Scientist: The target is the NusG-like N-terminal domain-containing protein from Erysipelotrichales.

Target sequence: MNWYVLYVLSYKKEQLIKYLNKYEDVEAFVPKYEYYRRVTKDYEIKPMFNGYIFVKSTMNQLEFNSLLMKMSKEKDGLLKQLVYPDTSALKKEEIEMFDRLLDENYVVKMSQAYLQDKRAIIINGPLKYFENDIRKVDKYNKVAYLNLLFMNREIKAGLEIIK

Starting minibinder sequence: MRKKFEISLGRDPDPEDPDRFFWVNISVFDGDGQTPSSLSFEFPDSSLSKKEVRKFVEDTIKELAK

Colleague: All structures and outcomes here are model predictions, so experiments might show something different.

Scientist: What happens with S to T at position 40 and F to I at position 56 of the binder?

Colleague: Predicted binding is weaker, and the candidate has no reliable placement on the target. In the parent sequence, strand residue S40 touches target K80 and pairs its backbone with Q81, while helix residue F56 rests on target V83. Branching the first or shrinking the second could disturb that fit, but their effects can't be separated.

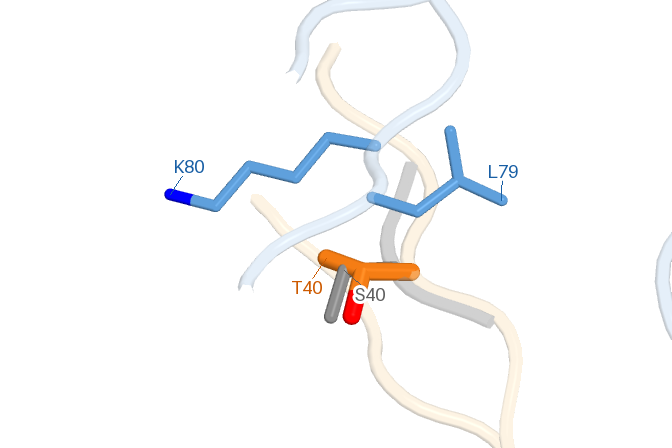
S to T at binder position 40 near target L79 and K80, with the old side chain gray, the new one orange and target residues blue. Here and below, any dashes link polar atoms that lie close in one sampled model; some don't hold up in repeat predictions, and the text doesn't count them.

Scientist: How about F to Y at position 41?

Colleague: That is computed to be unfavorable. F41, on the binder's third strand, lies against target N65, Q81 and V83. Tyrosine adds only a hydroxyl, yet the model no longer settles on a binding mode, which suggests little room for a polar tip.

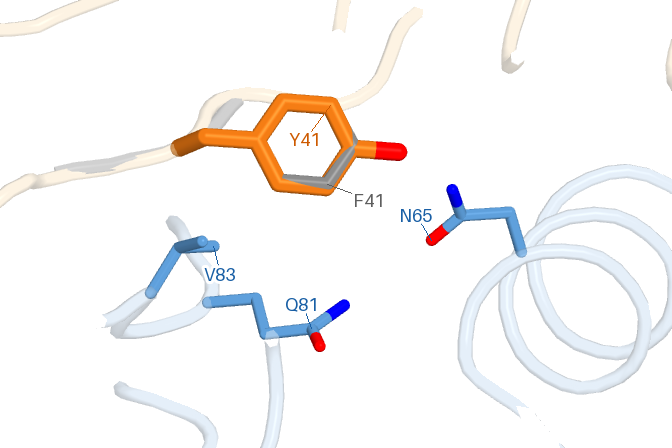
F to Y at binder position 41, with target N65, Q81 and V83.

Scientist: And F to E at position 43 with E to D at position 63?

Colleague: Predicted affinity decreases, and the docking becomes uncertain. Binder F43 covers target V83 and P85, and the binder's E63 touches target L62 from the helix. A charge probably suits that nonpolar patch poorly, though the shorter aspartate may also matter.

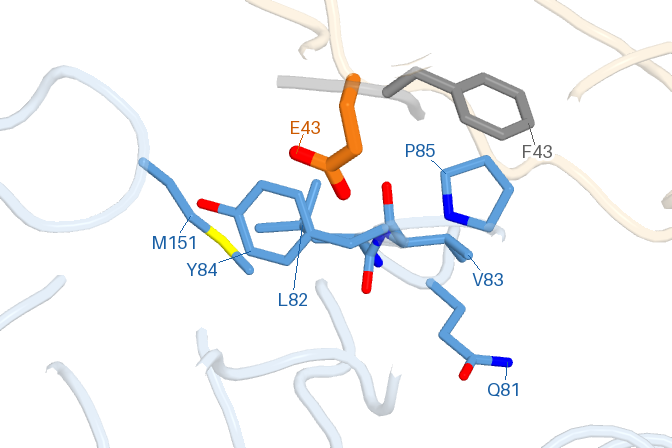
F to E at binder position 43, overlaid on the parent's pose near target V83, Y84 and P85.

Scientist: What about S to L at position 38 with F to I at position 43?

Colleague: The candidate is inferior by the score, with no dependable pose. Binder S38 only grazes target M69 and K75. Isoleucine keeps position 43 nonpolar but gives up the ring over target V83 and P85, so shape may count, although either edit could be responsible.

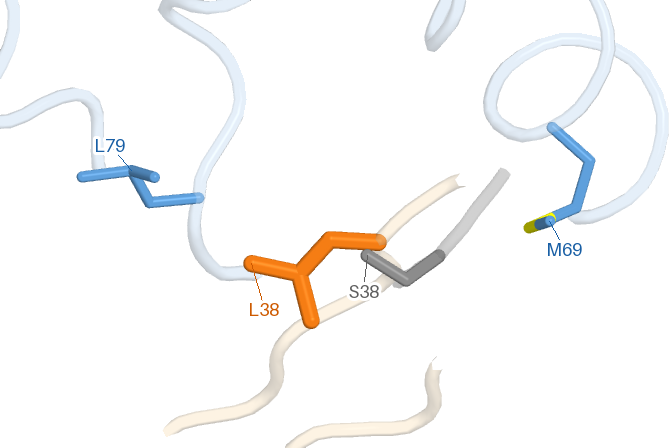
S to L at binder position 38, with target M69 and L79.

Scientist: What does L to E at position 39 do?

Colleague: Predicted binding is reduced. L39 reaches from the binder's third strand in among target N65, L68, M69 and K75. With glutamate, the complex is not confidently modelled, plausibly because burying a charge beside leucine and methionine is costly.

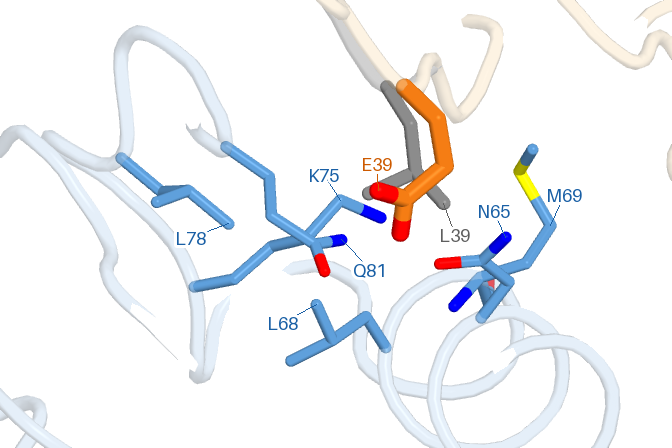
L to E at binder position 39, overlaid on the parent's pose near target N65, L68, M69 and K75.

Scientist: Suppose we take I to E at position 26 and F to E at position 43.

Colleague: The pair is computed to be unfavorable and yields no trustworthy pose. Binder I26, on the second strand, just brushes target M69, while F43 covers V83 and P85. Both edits put charges near nonpolar surfaces, and I26 may support the binder's fold too, so neither can be singled out.

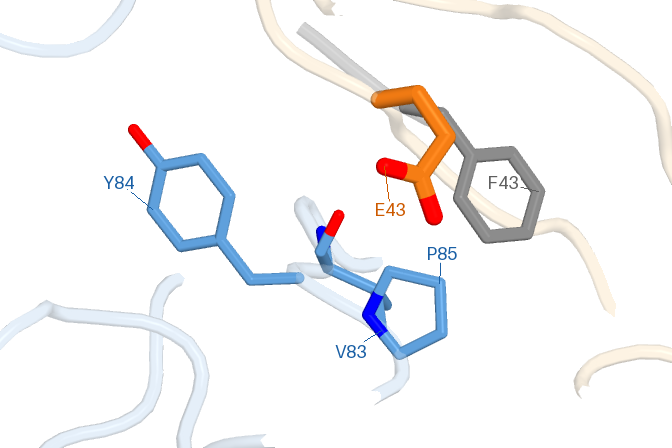
F to E at binder position 43, overlaid on the parent's pose near target V83, Y84 and P85.

Scientist: How do E to I at position 16 and P to R at position 44 fare?

Colleague: Predicted binding is improved, and this becomes the parent sequence. Position 16, in a loop, makes no lasting target contact either way. P44, just past the third strand, touches target L82 and M151 and makes a backbone hydrogen bond to N152. R44 instead lies against L82 and Y84 and pairs its backbone with V83. Binder D59 also meets target L62.

Unlike proline, arginine has a backbone NH to donate, so it may extend the strand pairing. That is an inference, since the edits come together.

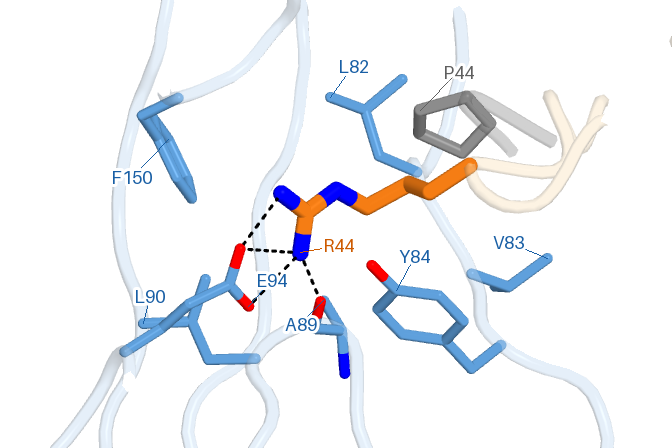
P to R at binder position 44, with target L82, V83, Y84, A89 and E94.

Scientist: What about T to Q at position 60?

Colleague: Predicted affinity increases, so Q60 is carried forward. From the binder's helix, threonine hardly reaches target L62 and N65. Glutamine sits against both and hydrogen-bonds to N65, so its longer side chain and amide tip seem to bridge the gap.

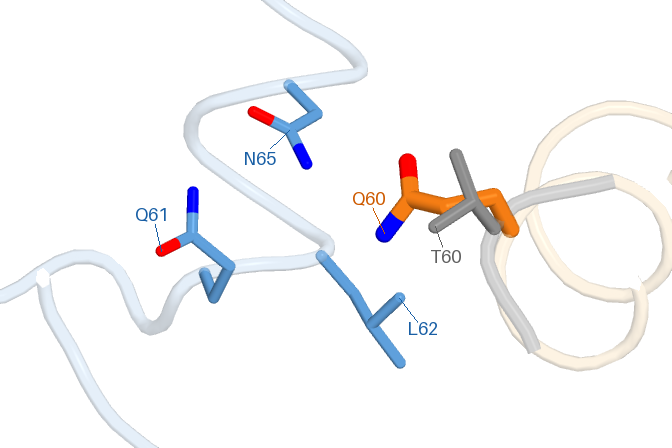
T to Q at binder position 60, with target Q61, L62 and N65.

Scientist: And L to R at position 39?

Colleague: Predicted binding is much weaker, with no reliable pose. Arginine replaces the leucine nestled against target L68 and M69, and brings a positive charge near K75. Since glutamate is also unfavorable, the site appears to prefer a nonpolar side chain over either charge.

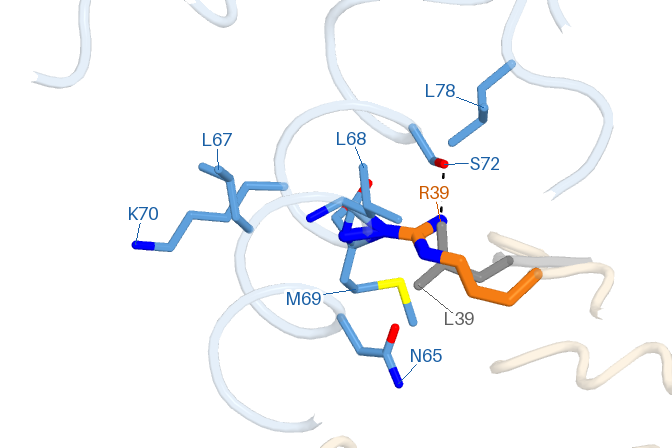
L to R at binder position 39, with target N65, L68, M69 and L78.

Scientist: What comes of V to L at position 28 with R to Q at position 44?

Colleague: This candidate is inferior by the score. V28, on the binder's second strand, rests on target M69, whereas leucine only skims it. In the current parent, R44 also forms a salt bridge with target E94 and a hydrogen bond to A89's backbone. Glutamine loses these, while keeping the backbone pairing with V83 and contact with L82 and Y84. Arginine's charge and reach may matter, but so may the looser fit at 28.

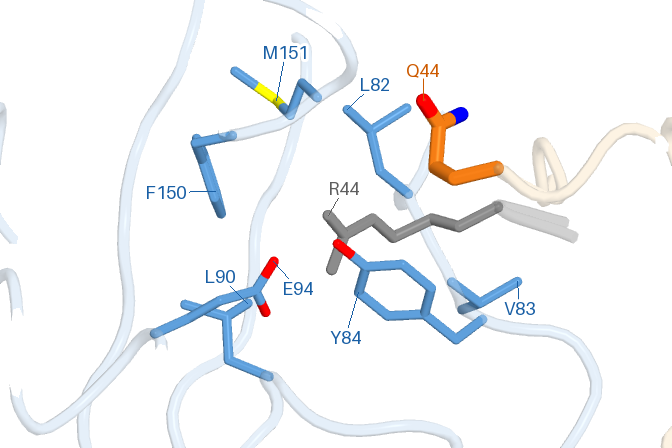
R to Q at binder position 44, with target L82, V83, Y84 and E94.

Scientist: How does F to V at position 43 compare?

Colleague: Predicted binding is reduced. Valine still touches target P85 but loses V83, suggesting it is too small to replace the ring. Elsewhere, binder Q60 gains a hydrogen bond to target L62's backbone, and binder S37 loses one to target M71's. F43 stays.

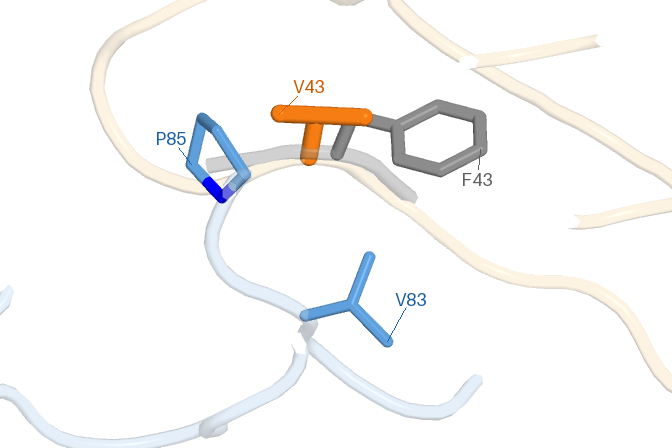
F to V at binder position 43, with target V83 and P85.

Scientist: What about E to Y at position 63?

Colleague: The edit is computed to be favorable and joins the parent sequence. The binder's glutamate touches only target L62, while tyrosine spreads across L62, E63 and S66 of the target helix. Binder Q60 also gains a hydrogen bond to L62's backbone. The ring probably helps by covering more surface, and removing a negative charge near the target's E63 may contribute.

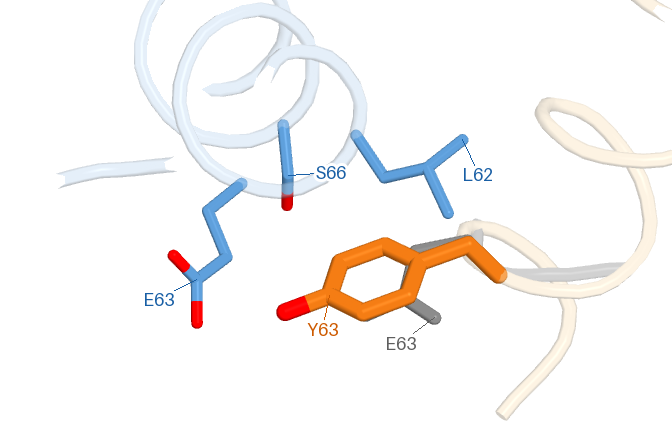
E to Y at binder position 63, with target L62, E63 and S66.

Scientist: And L to V at position 64?

Colleague: Predicted affinity decreases. L64, near the end of the binder's helix, leans on target S66 and M69. Valine scarcely reaches either, so being nonpolar seems insufficient without leucine's length.

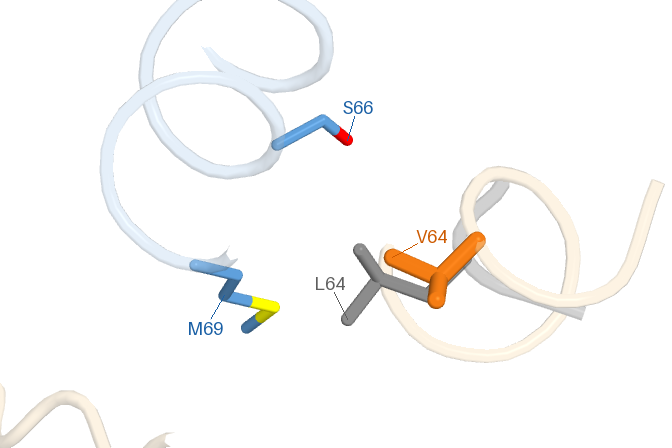
L to V at binder position 64, with target S66 and M69.

Scientist: What happens with F to W at position 56?

Colleague: It is superior by the score, and the parent sequence takes on W56. Phenylalanine sits on target V83 and P85, and the larger indole keeps these while reaching Q61. In exchange, binder Q60 loses its packing against target L62 and N65 and its hydrogen bond to L62's backbone, though it still hydrogen-bonds to N65. The broader ring apparently outweighs those losses.

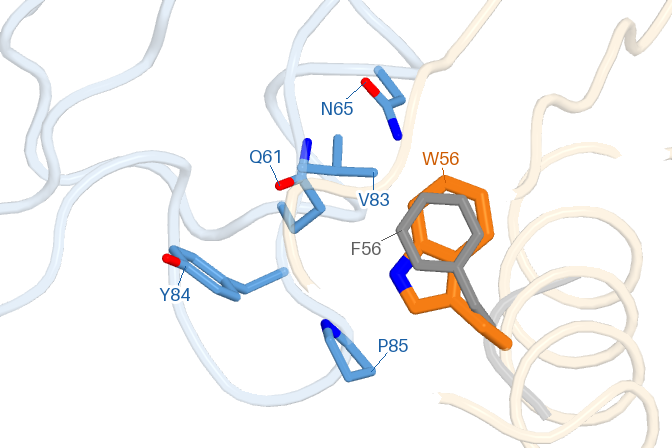
F to W at binder position 56, with target Q61, N65, V83 and P85.

Scientist: How about Y to I at position 63?

Colleague: Predicted binding is weaker. Isoleucine keeps target L62 but no longer touches the target's E63 or S66. Like the original glutamate, it covers less of the helix, which suggests that tyrosine's breadth matters beyond simply being uncharged.

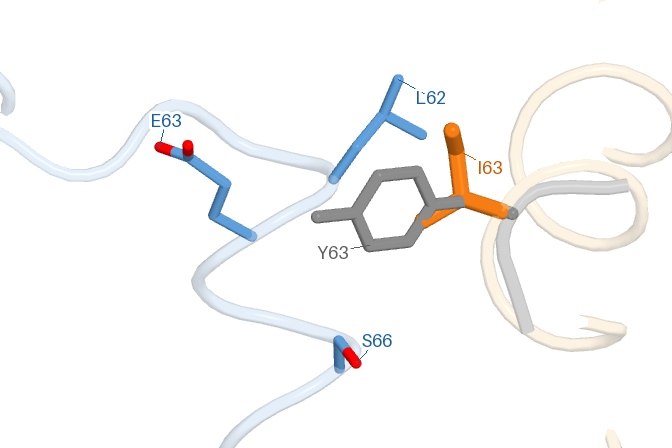
Y to I at binder position 63, with target L62, E63 and S66.

Scientist: What does S to Q at position 38 do?

Colleague: Predicted binding is essentially unchanged, and the parent keeps serine. Either residue hydrogen-bonds to target K75 through the binder's backbone, which may explain why this side-chain swap matters so little.

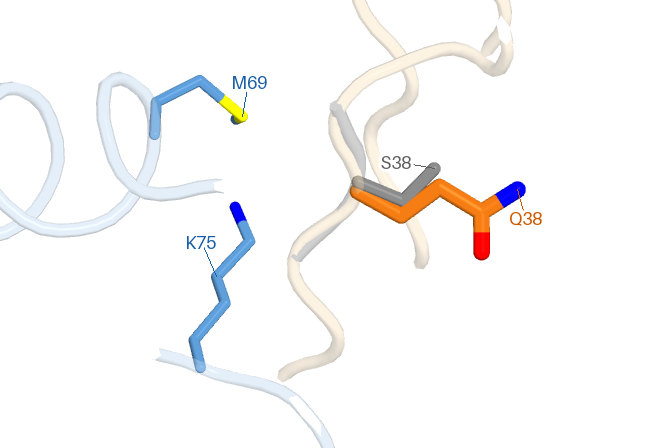
S to Q at binder position 38, with target M69 and K75.

Scientist: And F to R at position 41?

Colleague: Predicted affinity decreases sharply, and the model finds no convincing pose. A flexible, charged chain replaces the ring lying against target N65, Q81 and V83. Together with the tyrosine result, this points to a snug site that favors a wholly nonpolar ring.

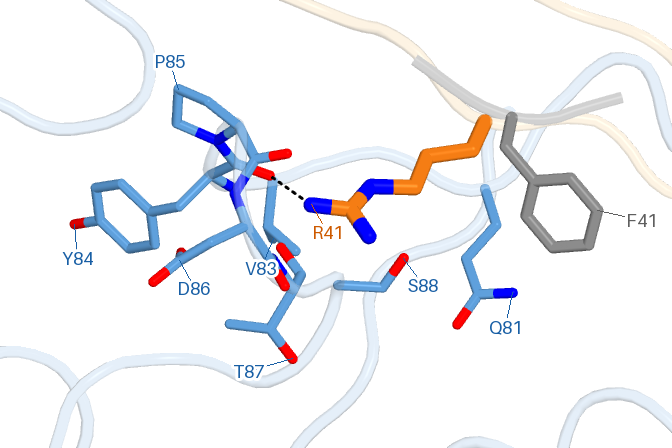
F to R at binder position 41, with target Q81, V83, Y84 and P85.

Scientist: What about L to V at position 39?

Colleague: Predicted binding is reduced. Valine holds on to target L68 and M69 but falls short of N65 and K75. Binder S37 also loses its packing against M69, while R44 picks up target F150. Unlike the charged replacements, valine leaves a defined pose, so the chemistry seems suitable but the size too small.

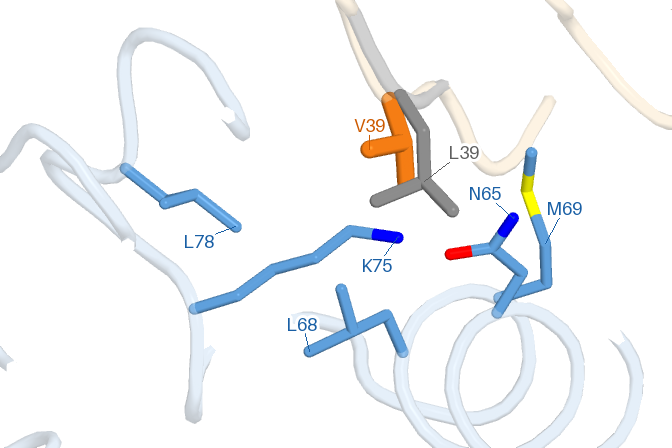
L to V at binder position 39, with target N65, L68, M69 and K75.

Scientist: How do D to S at position 59 and L to N at position 64 fare?

Colleague: Together they are computed to be unfavorable. Binder position 59 only grazes target L62 with either residue. N64 touches and hydrogen-bonds to target S66 but loses leucine's contact with M69. That lost nonpolar contact is the likelier cause, in keeping with valine's result, though this candidate doesn't isolate it.

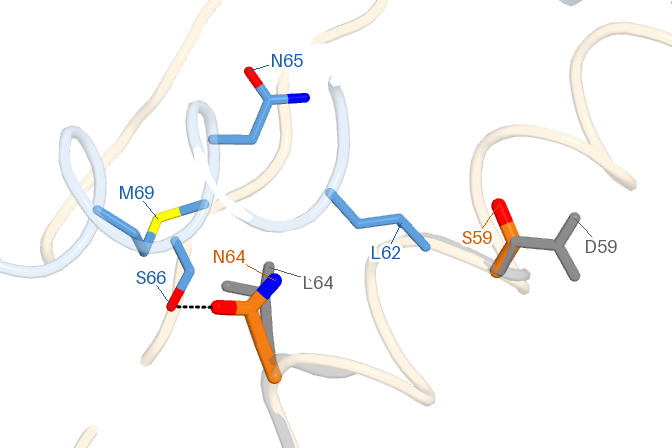
L to N at binder position 64 and D to S at position 59, with target L62, N65, S66 and M69.

Scientist: Which design is best overall?

Colleague: The one carrying I16, R44, W56, Q60 and Y63. It is far superior to the start by the score, with a confidently predicted interface.

Its sequence is: MRKKFEISLGRDPDPIDPDRFFWVNISVFDGDGQTPSSLSFEFRDSSLSKKEVRKWVEDQIKYLAK

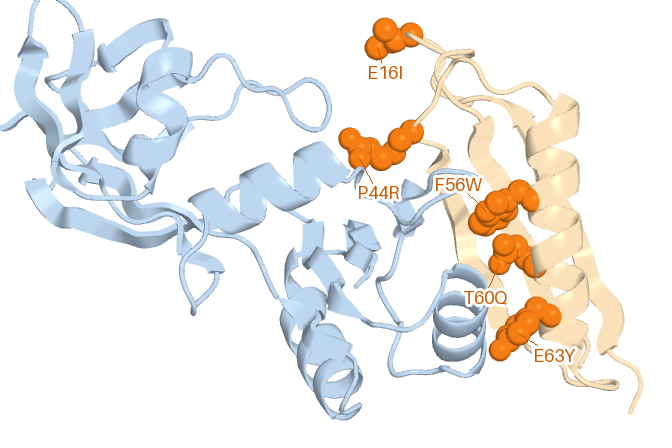
The whole final complex, with the target pale blue, the binder pale orange and side chains that differ from the start as orange spheres.

Scientist: So what does this target want from a binder?

Colleague: The predictions favor a strand that pairs with the target's backbone at Q81 and V83, through binder positions 40, 42 and 44. E42 adds a salt bridge to target K80, and R44 one to E94, though neither is examined alone. Along that strand they favor nonpolar side chains that fill their sites: leucine at 39 against target L68 and M69, and phenylalanine at 41 and 43 against V83. Binder I26, V28 and S37 help cover target M69.

On the binder's helix, they favor reach and breadth: tryptophan at 56 over target Q61, V83 and P85, glutamine at 60 to hydrogen-bond with N65, tyrosine at 63 across the target helix, and leucine at 64 against M69. Position 38 accepts serine or glutamine.

By these predictions, the things to avoid are charges at 39 or 41, even a hydroxyl on the ring at 41, and smaller side chains at 39, 43, 63 or 64.